The target is a helix-turn-helix transcriptional regulator from Bacillales.

Target sequence: MAQAKKVVEQAETRLTSKELQDAEDAYCSIENALDIIGGKWSFLILRELYEGPQRFNELRRRLHGISPKSLTDALRHLEANGVVERRVFATVPVTVEYSVTNKGHAFHAVLKAMKKWGKEWA

Starting nanobody sequence: QVQLQESGGGLVQAGGSLRLSCAASGNILSFEFAGWYRQAPGKEREFVAGILYGGETIYADSVKGRFTISRDNAKNTVYLQMNSLKPEDTAVYYCAVAYDVDIVTNTDIAYWGQGTQVTVSS

Every structure and every effect on binding described here comes from computation rather than experiment.

Round 1 makes Ser30Thr/Glu32Asp in the nanobody's CDR1, and the pair is predicted to weaken binding greatly. In the parent sequence, Ser30 only grazes target Thr72, but Glu32 forms a salt bridge with target Arg86, rests against Val96 and hydrogen bonds to Tyr98. The variant cannot be placed reliably on the target. Aspartate keeps the charge but is one methylene shorter, so it may fall short of those partners, although the threonine could also contribute. Neither mutation is kept.

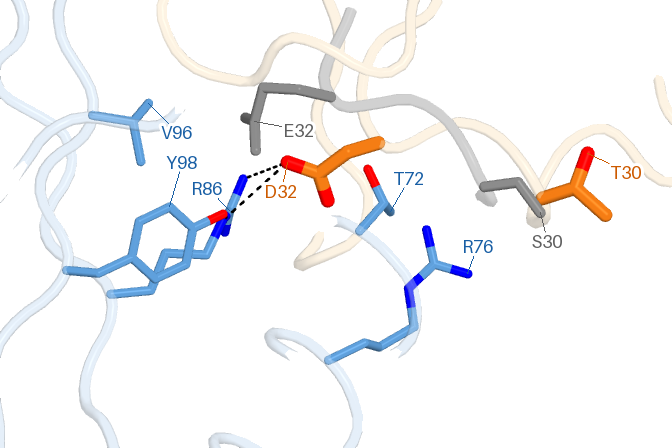
Ser30Thr/Glu32Asp near target Thr72, Arg86, Val96 and Tyr98, with old side chains in gray, new ones in orange and target residues in blue. Here and below, any dashes link polar atoms that lie close in one sampled model; a bond that most other predictions lack is treated as absent in the text.

Round 2 tries Asp108Asn in CDR3, which is predicted to be tolerated, with essentially no change in binding. The aspartate hydrogen bonds to target Asn57, while the asparagine only brushes it. That bond and the negative charge therefore seem to matter little. With nothing gained, Asp108 stays.

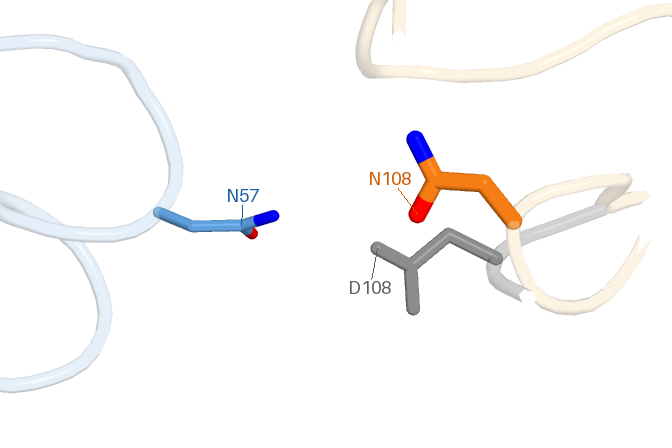
Asp108Asn beside target Asn57.

In round 3, Glu32Val/Ile58Leu is predicted to be severely damaging. The parent's Glu32 pairs with target Arg86, and its Ile58, in CDR2, lies against target Val94. No dependable binding mode emerges for the variant. Valine cannot form a salt bridge, which makes it a likelier culprit than the conservative leucine, but the two effects are not separated. Both mutations are dropped.

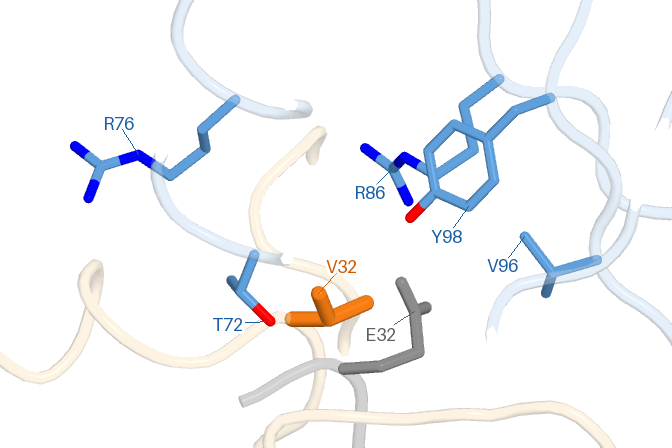
Glu32Val with target Arg86, Val96 and Tyr98.

Round 4 introduces Tyr99Lys in CDR3 and is predicted to weaken binding sharply. The tyrosine sits against target Phe56, Pro68 and Lys69, and with lysine in its place the nanobody's position becomes uncertain. A flexible, charged side chain is probably a poor substitute for a ring on this largely nonpolar patch, especially next to the target's own lysine. The parent sequence stands.

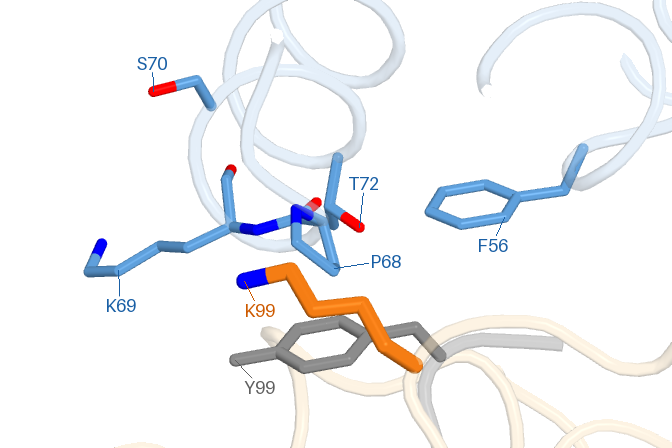
Tyr99Lys, overlaid on the parent's pose, with target Phe56, Pro68 and Lys69.

Round 5 combines Ser30Leu/Tyr99Phe, which is predicted to strengthen binding. Where serine hardly reached the target, Leu30 lies against target Lys69 and Thr72 and makes a backbone hydrogen bond to the latter. Phe99 keeps the ring contacts with target Phe56 and Pro68 but gives up Lys69. Nearby, binder Asp100 gains a salt bridge to target Arg55, and binder Val101 gains a backbone hydrogen bond to that arginine while losing touch with target Thr95. Extra nonpolar contact and a resettled CDR3 could both help, so neither mutation gets sole credit. Both enter the parent sequence.

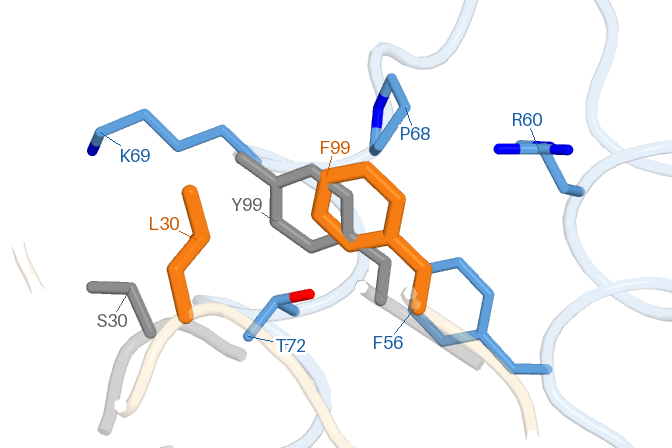
Ser30Leu/Tyr99Phe with target Phe56, Pro68, Lys69 and Thr72.

For round 6, Phe31Gly/Val101Met, the prediction is much weaker binding. Binder Phe31 has only a glancing contact with target Arg76, while binder Val101 touches target Val94 and bonds through its backbone to Arg55. The variant yields no trustworthy complex. Glycine might loosen CDR1, or the longer methionine might fit poorly, but the contacts cannot settle this. The pair is discarded.

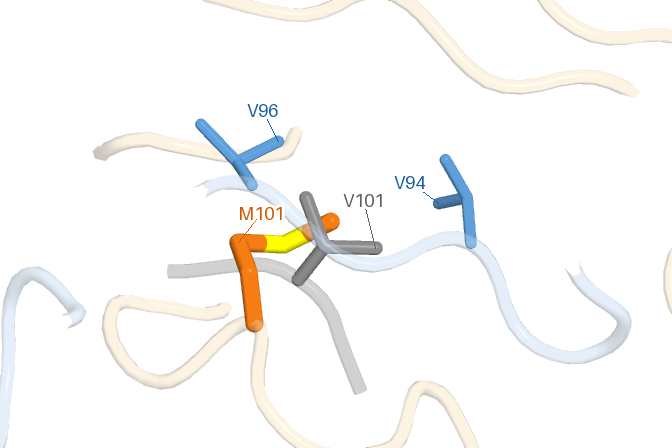
Val101Met near target Val94 and Val96.

Leu30Gly/Glu32Tyr, in round 7, is predicted to be highly damaging. It removes the leucine side chain that covers target Lys69 and Thr72 and puts a bulky neutral ring where the glutamate met target Arg86. Either loss could explain why the nanobody finds no convincing position, and the parent sequence is unchanged.

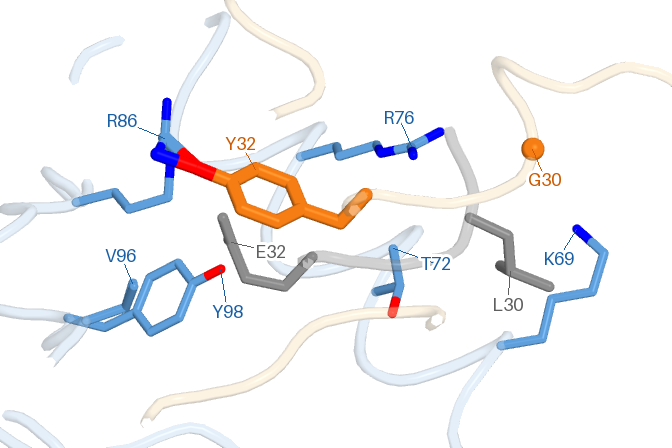
Leu30Gly/Glu32Tyr with target Lys69, Thr72, Arg86 and Val96.

Round 8 tests Phe99Val/Asp100Gly, which is predicted to weaken binding. Val99 still reaches target Pro68 and adds a backbone hydrogen bond to Thr72, but it loses the ring's contact with Phe56. Gly100 merely skims target Phe56, whereas the aspartate engaged Arg55, Phe56 and Asn57. The nanobody shifts, gaining some contacts, such as binder Asp102 against target Arg55, and losing others, such as binder Glu32 against target Val96. The gains apparently do not make up for a missing ring and salt bridge, and the variant is set aside.

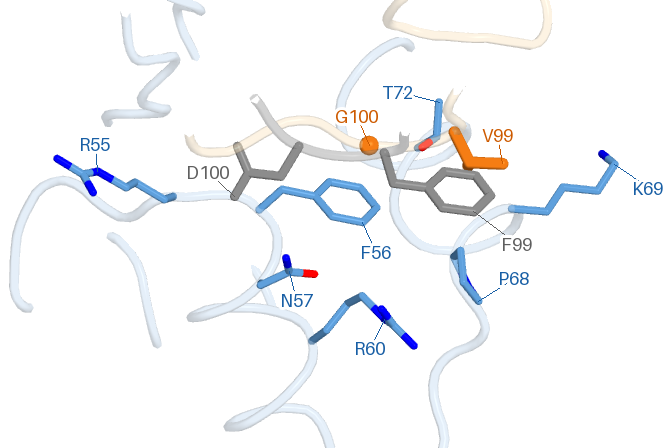
Phe99Val/Asp100Gly with target Arg55, Phe56, Asn57, Pro68 and Thr72.

Round 9 brings Phe99Tyr/Ile103Asp, and predicted binding weakens. Tyrosine touches target Phe56 and Pro68 just as phenylalanine does. Asp103 meets target Pro93, where isoleucine had no consistent partner. Binder Asp102 gains a salt bridge to target Arg55, but binder Asp100, Val101 and Val104 lose their packing against target Arg55, Val94 and Pro93, respectively. A charge beside this nonpolar target loop may unsettle CDR3, though the restored hydroxyl could also play a part. Neither mutation is retained.

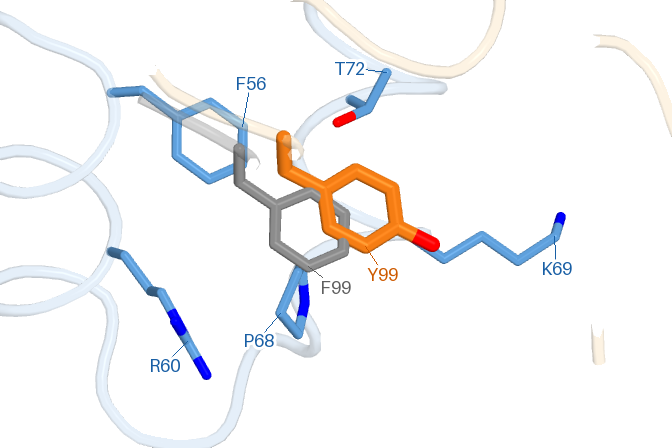
Phe99Tyr with target Phe56, Pro68 and Lys69.

With Leu29Arg/Ile58Gln, round 10 is predicted to weaken binding drastically. In the parent, Leu29 makes a backbone hydrogen bond to target Arg76 and Ile58 contacts target Val94. The variant's placement is too uncertain to interpret. A positive charge near an arginine and a polar amide against a valine are both plausible liabilities, and the pair is not carried forward.

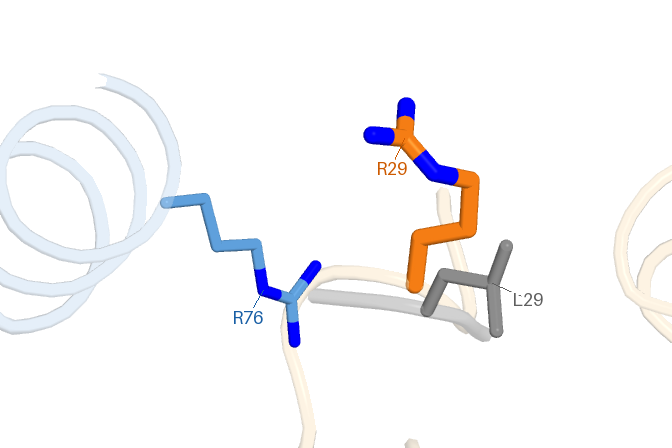
Leu29Arg beside target Arg76.

Round 11 makes Val101Thr/Ile103Tyr, which is predicted to be advantageous. Valine lay against target Val94, whereas the similarly shaped threonine hydrogen bonds to that residue's backbone and touches Val96. Tyr103 replaces a largely unengaged isoleucine, covering target Pro93 and Val94 and also bonding to the Val94 backbone. Binder Asp100 adds a hydrogen bond to target Asn57, and binder Asp102 a salt bridge to target Arg55. Both new side chains combine nonpolar surface with a hydroxyl, which probably suits a hydrophobic loop with accessible backbone groups. They join the parent sequence together.

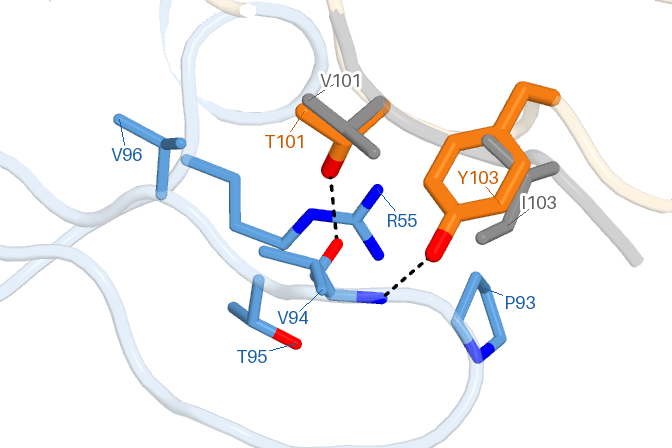
Val101Thr/Ile103Tyr with target Arg55, Pro93, Val94 and Val96.

In round 12, Glu32Ser alone is predicted to be very damaging. Serine is short and neutral, so it presumably cannot replace the glutamate's salt bridge to target Arg86 or its contact with Val96, and no reliable complex is obtained. This time the loss can be assigned to position 32 itself. Glu32 stays.

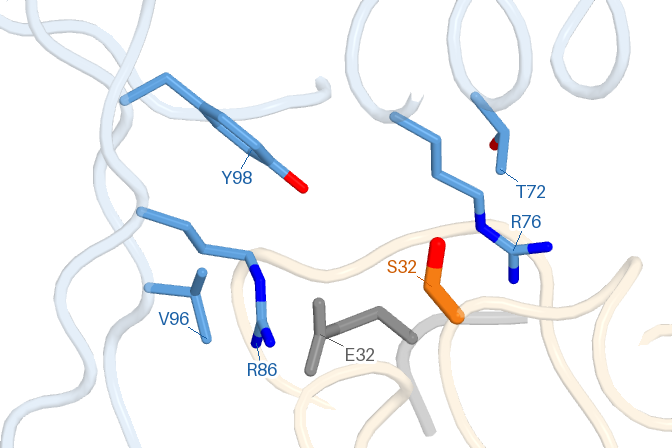
Glu32Ser with target Arg86, Val96 and Tyr98.

Val104Leu, the mutation in round 13, is predicted to strengthen binding. Valine at this CDR3 position touches only target Pro93, while leucine reaches both Val92 and Pro93. The longer side chain likely buries more of the nonpolar loop, and Leu104 becomes part of the parent sequence.

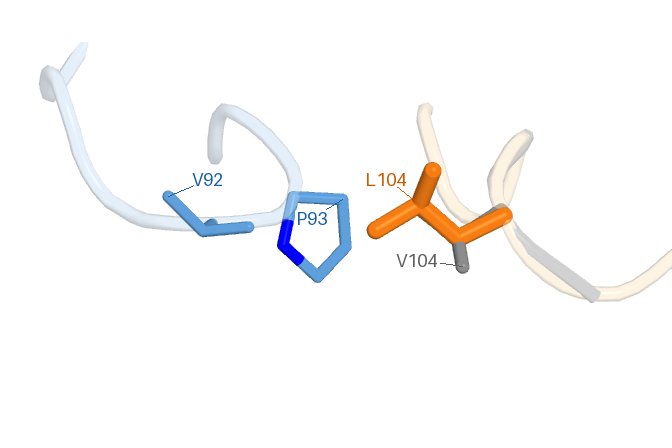
Val104Leu beside target Val92 and Pro93.

Round 14 places Tyr53Asn in CDR2, and binding is predicted to weaken a great deal. The tyrosine lies against target Arg76 and Arg86, both of which the asparagine scarcely reaches. A broad aromatic face is a good partner for arginine side chains, and a small amide probably cannot supply that surface. Binder Leu30 picks up contact with target Lys69, evidently too little to compensate, so Tyr53 is retained.

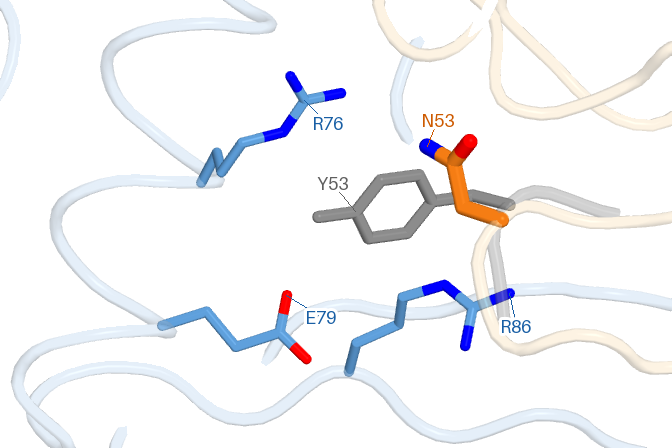
Tyr53Asn with target Arg76, Glu79 and Arg86.

Round 15 pairs Glu56Lys/Thr101Leu and is predicted to be strongly damaging. In CDR2, Lys56 keeps the contact with target Val88 and adds Val94, but the glutamate's salt bridge to Arg86 is gone. Leu101 spreads over target Val94, Thr95 and Val96 at the cost of threonine's hydrogen bonds to Arg55 and the Val94 backbone. Binder Asp100 and Asp102 also lose their salt bridges to target Arg55. Extra packing seems a poor trade for these polar interactions, and both mutations are rejected.

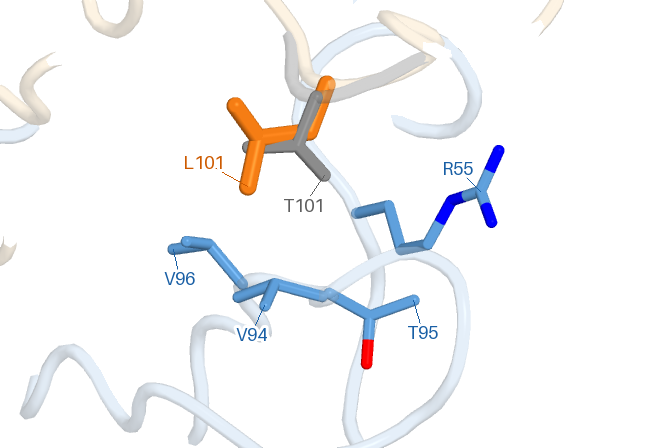
Thr101Leu with target Arg55, Val94, Thr95 and Val96.

In round 16, Leu30Tyr/Gly54Glu is predicted to weaken binding. Tyr30 keeps the backbone hydrogen bond to target Thr72, rests on Lys69 and Thr72, and bonds to Asp73. In CDR2, Glu54 forms a salt bridge with target Arg86, which glycine only grazed, but it also comes close to target Glu79. The added contacts do not explain the decline. Repulsion between the glutamates, or the loss of glycine's backbone freedom, may outweigh them. The parent sequence is kept.

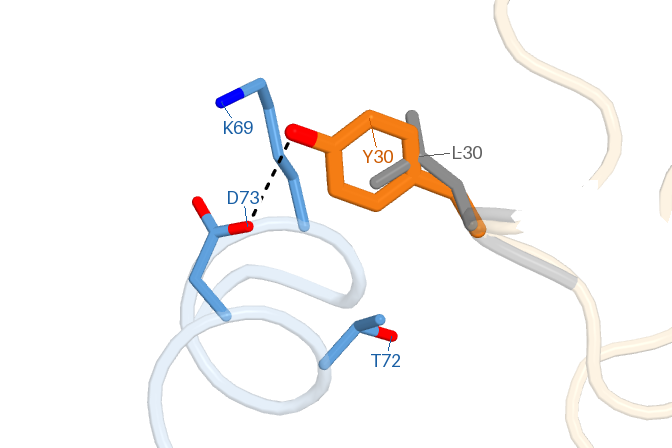
Leu30Tyr with target Lys69, Thr72 and Asp73.

The best design overall is the one from round 13, carrying Ser30Leu/Tyr99Phe/Val101Thr/Ile103Tyr/Val104Leu. Its interface is modelled with confidence, and it is predicted to bind far more strongly than the starting nanobody.

Final sequence: QVQLQESGGGLVQAGGSLRLSCAASGNILLFEFAGWYRQAPGKEREFVAGILYGGETIYADSVKGRFTISRDNAKNTVYLQMNSLKPEDTAVYYCAVAFDTDYLTNTDIAYWGQGTQVTVSS

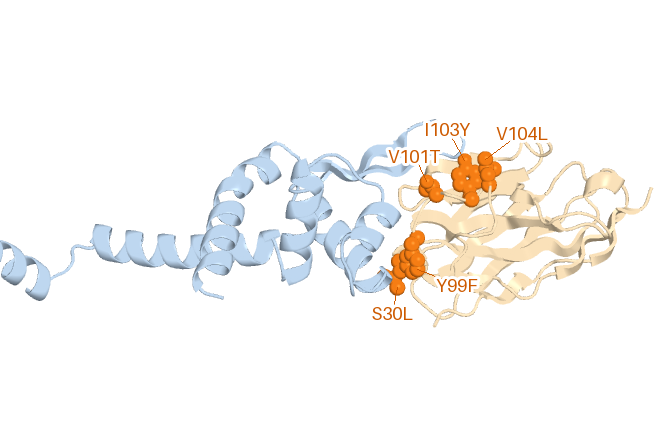
The whole final complex, with the target in pale blue, the binder in pale orange and the side chains that differ from the start as orange spheres.

Against this target, the predictions favor acidic and aromatic side chains around its arginines. Binder Glu32 and Glu56 pair with target Arg86, binder Tyr53 lies against target Arg76 and Arg86, and binder Asp100 and Asp102 pair with target Arg55. Glu32 and Tyr53 have the clearest support, since a single mutation at either is predicted to be very costly. Asp108, by contrast, tolerates losing its charge.

On the nonpolar surfaces, the predictions favor an aromatic ring at binder position 99 for target Phe56 and Pro68, and leucine at 104 for target Val92 and Pro93. They also favor binder Thr101 and Tyr103, which combine packing with hydrogen bonds to the target's Val94 backbone, and binder Leu30 near target Thr72, although these three were introduced only in double mutations.

The changes to avoid, by the same predictions, are replacing binder Glu32, shrinking Tyr53 and putting lysine at 99. With less certainty, the same goes for placing charged or strongly polar groups beside the target's Val92 to Val94 loop, adding an acid near its Glu79, and giving up salt bridges and hydrogen bonds for more nonpolar contact.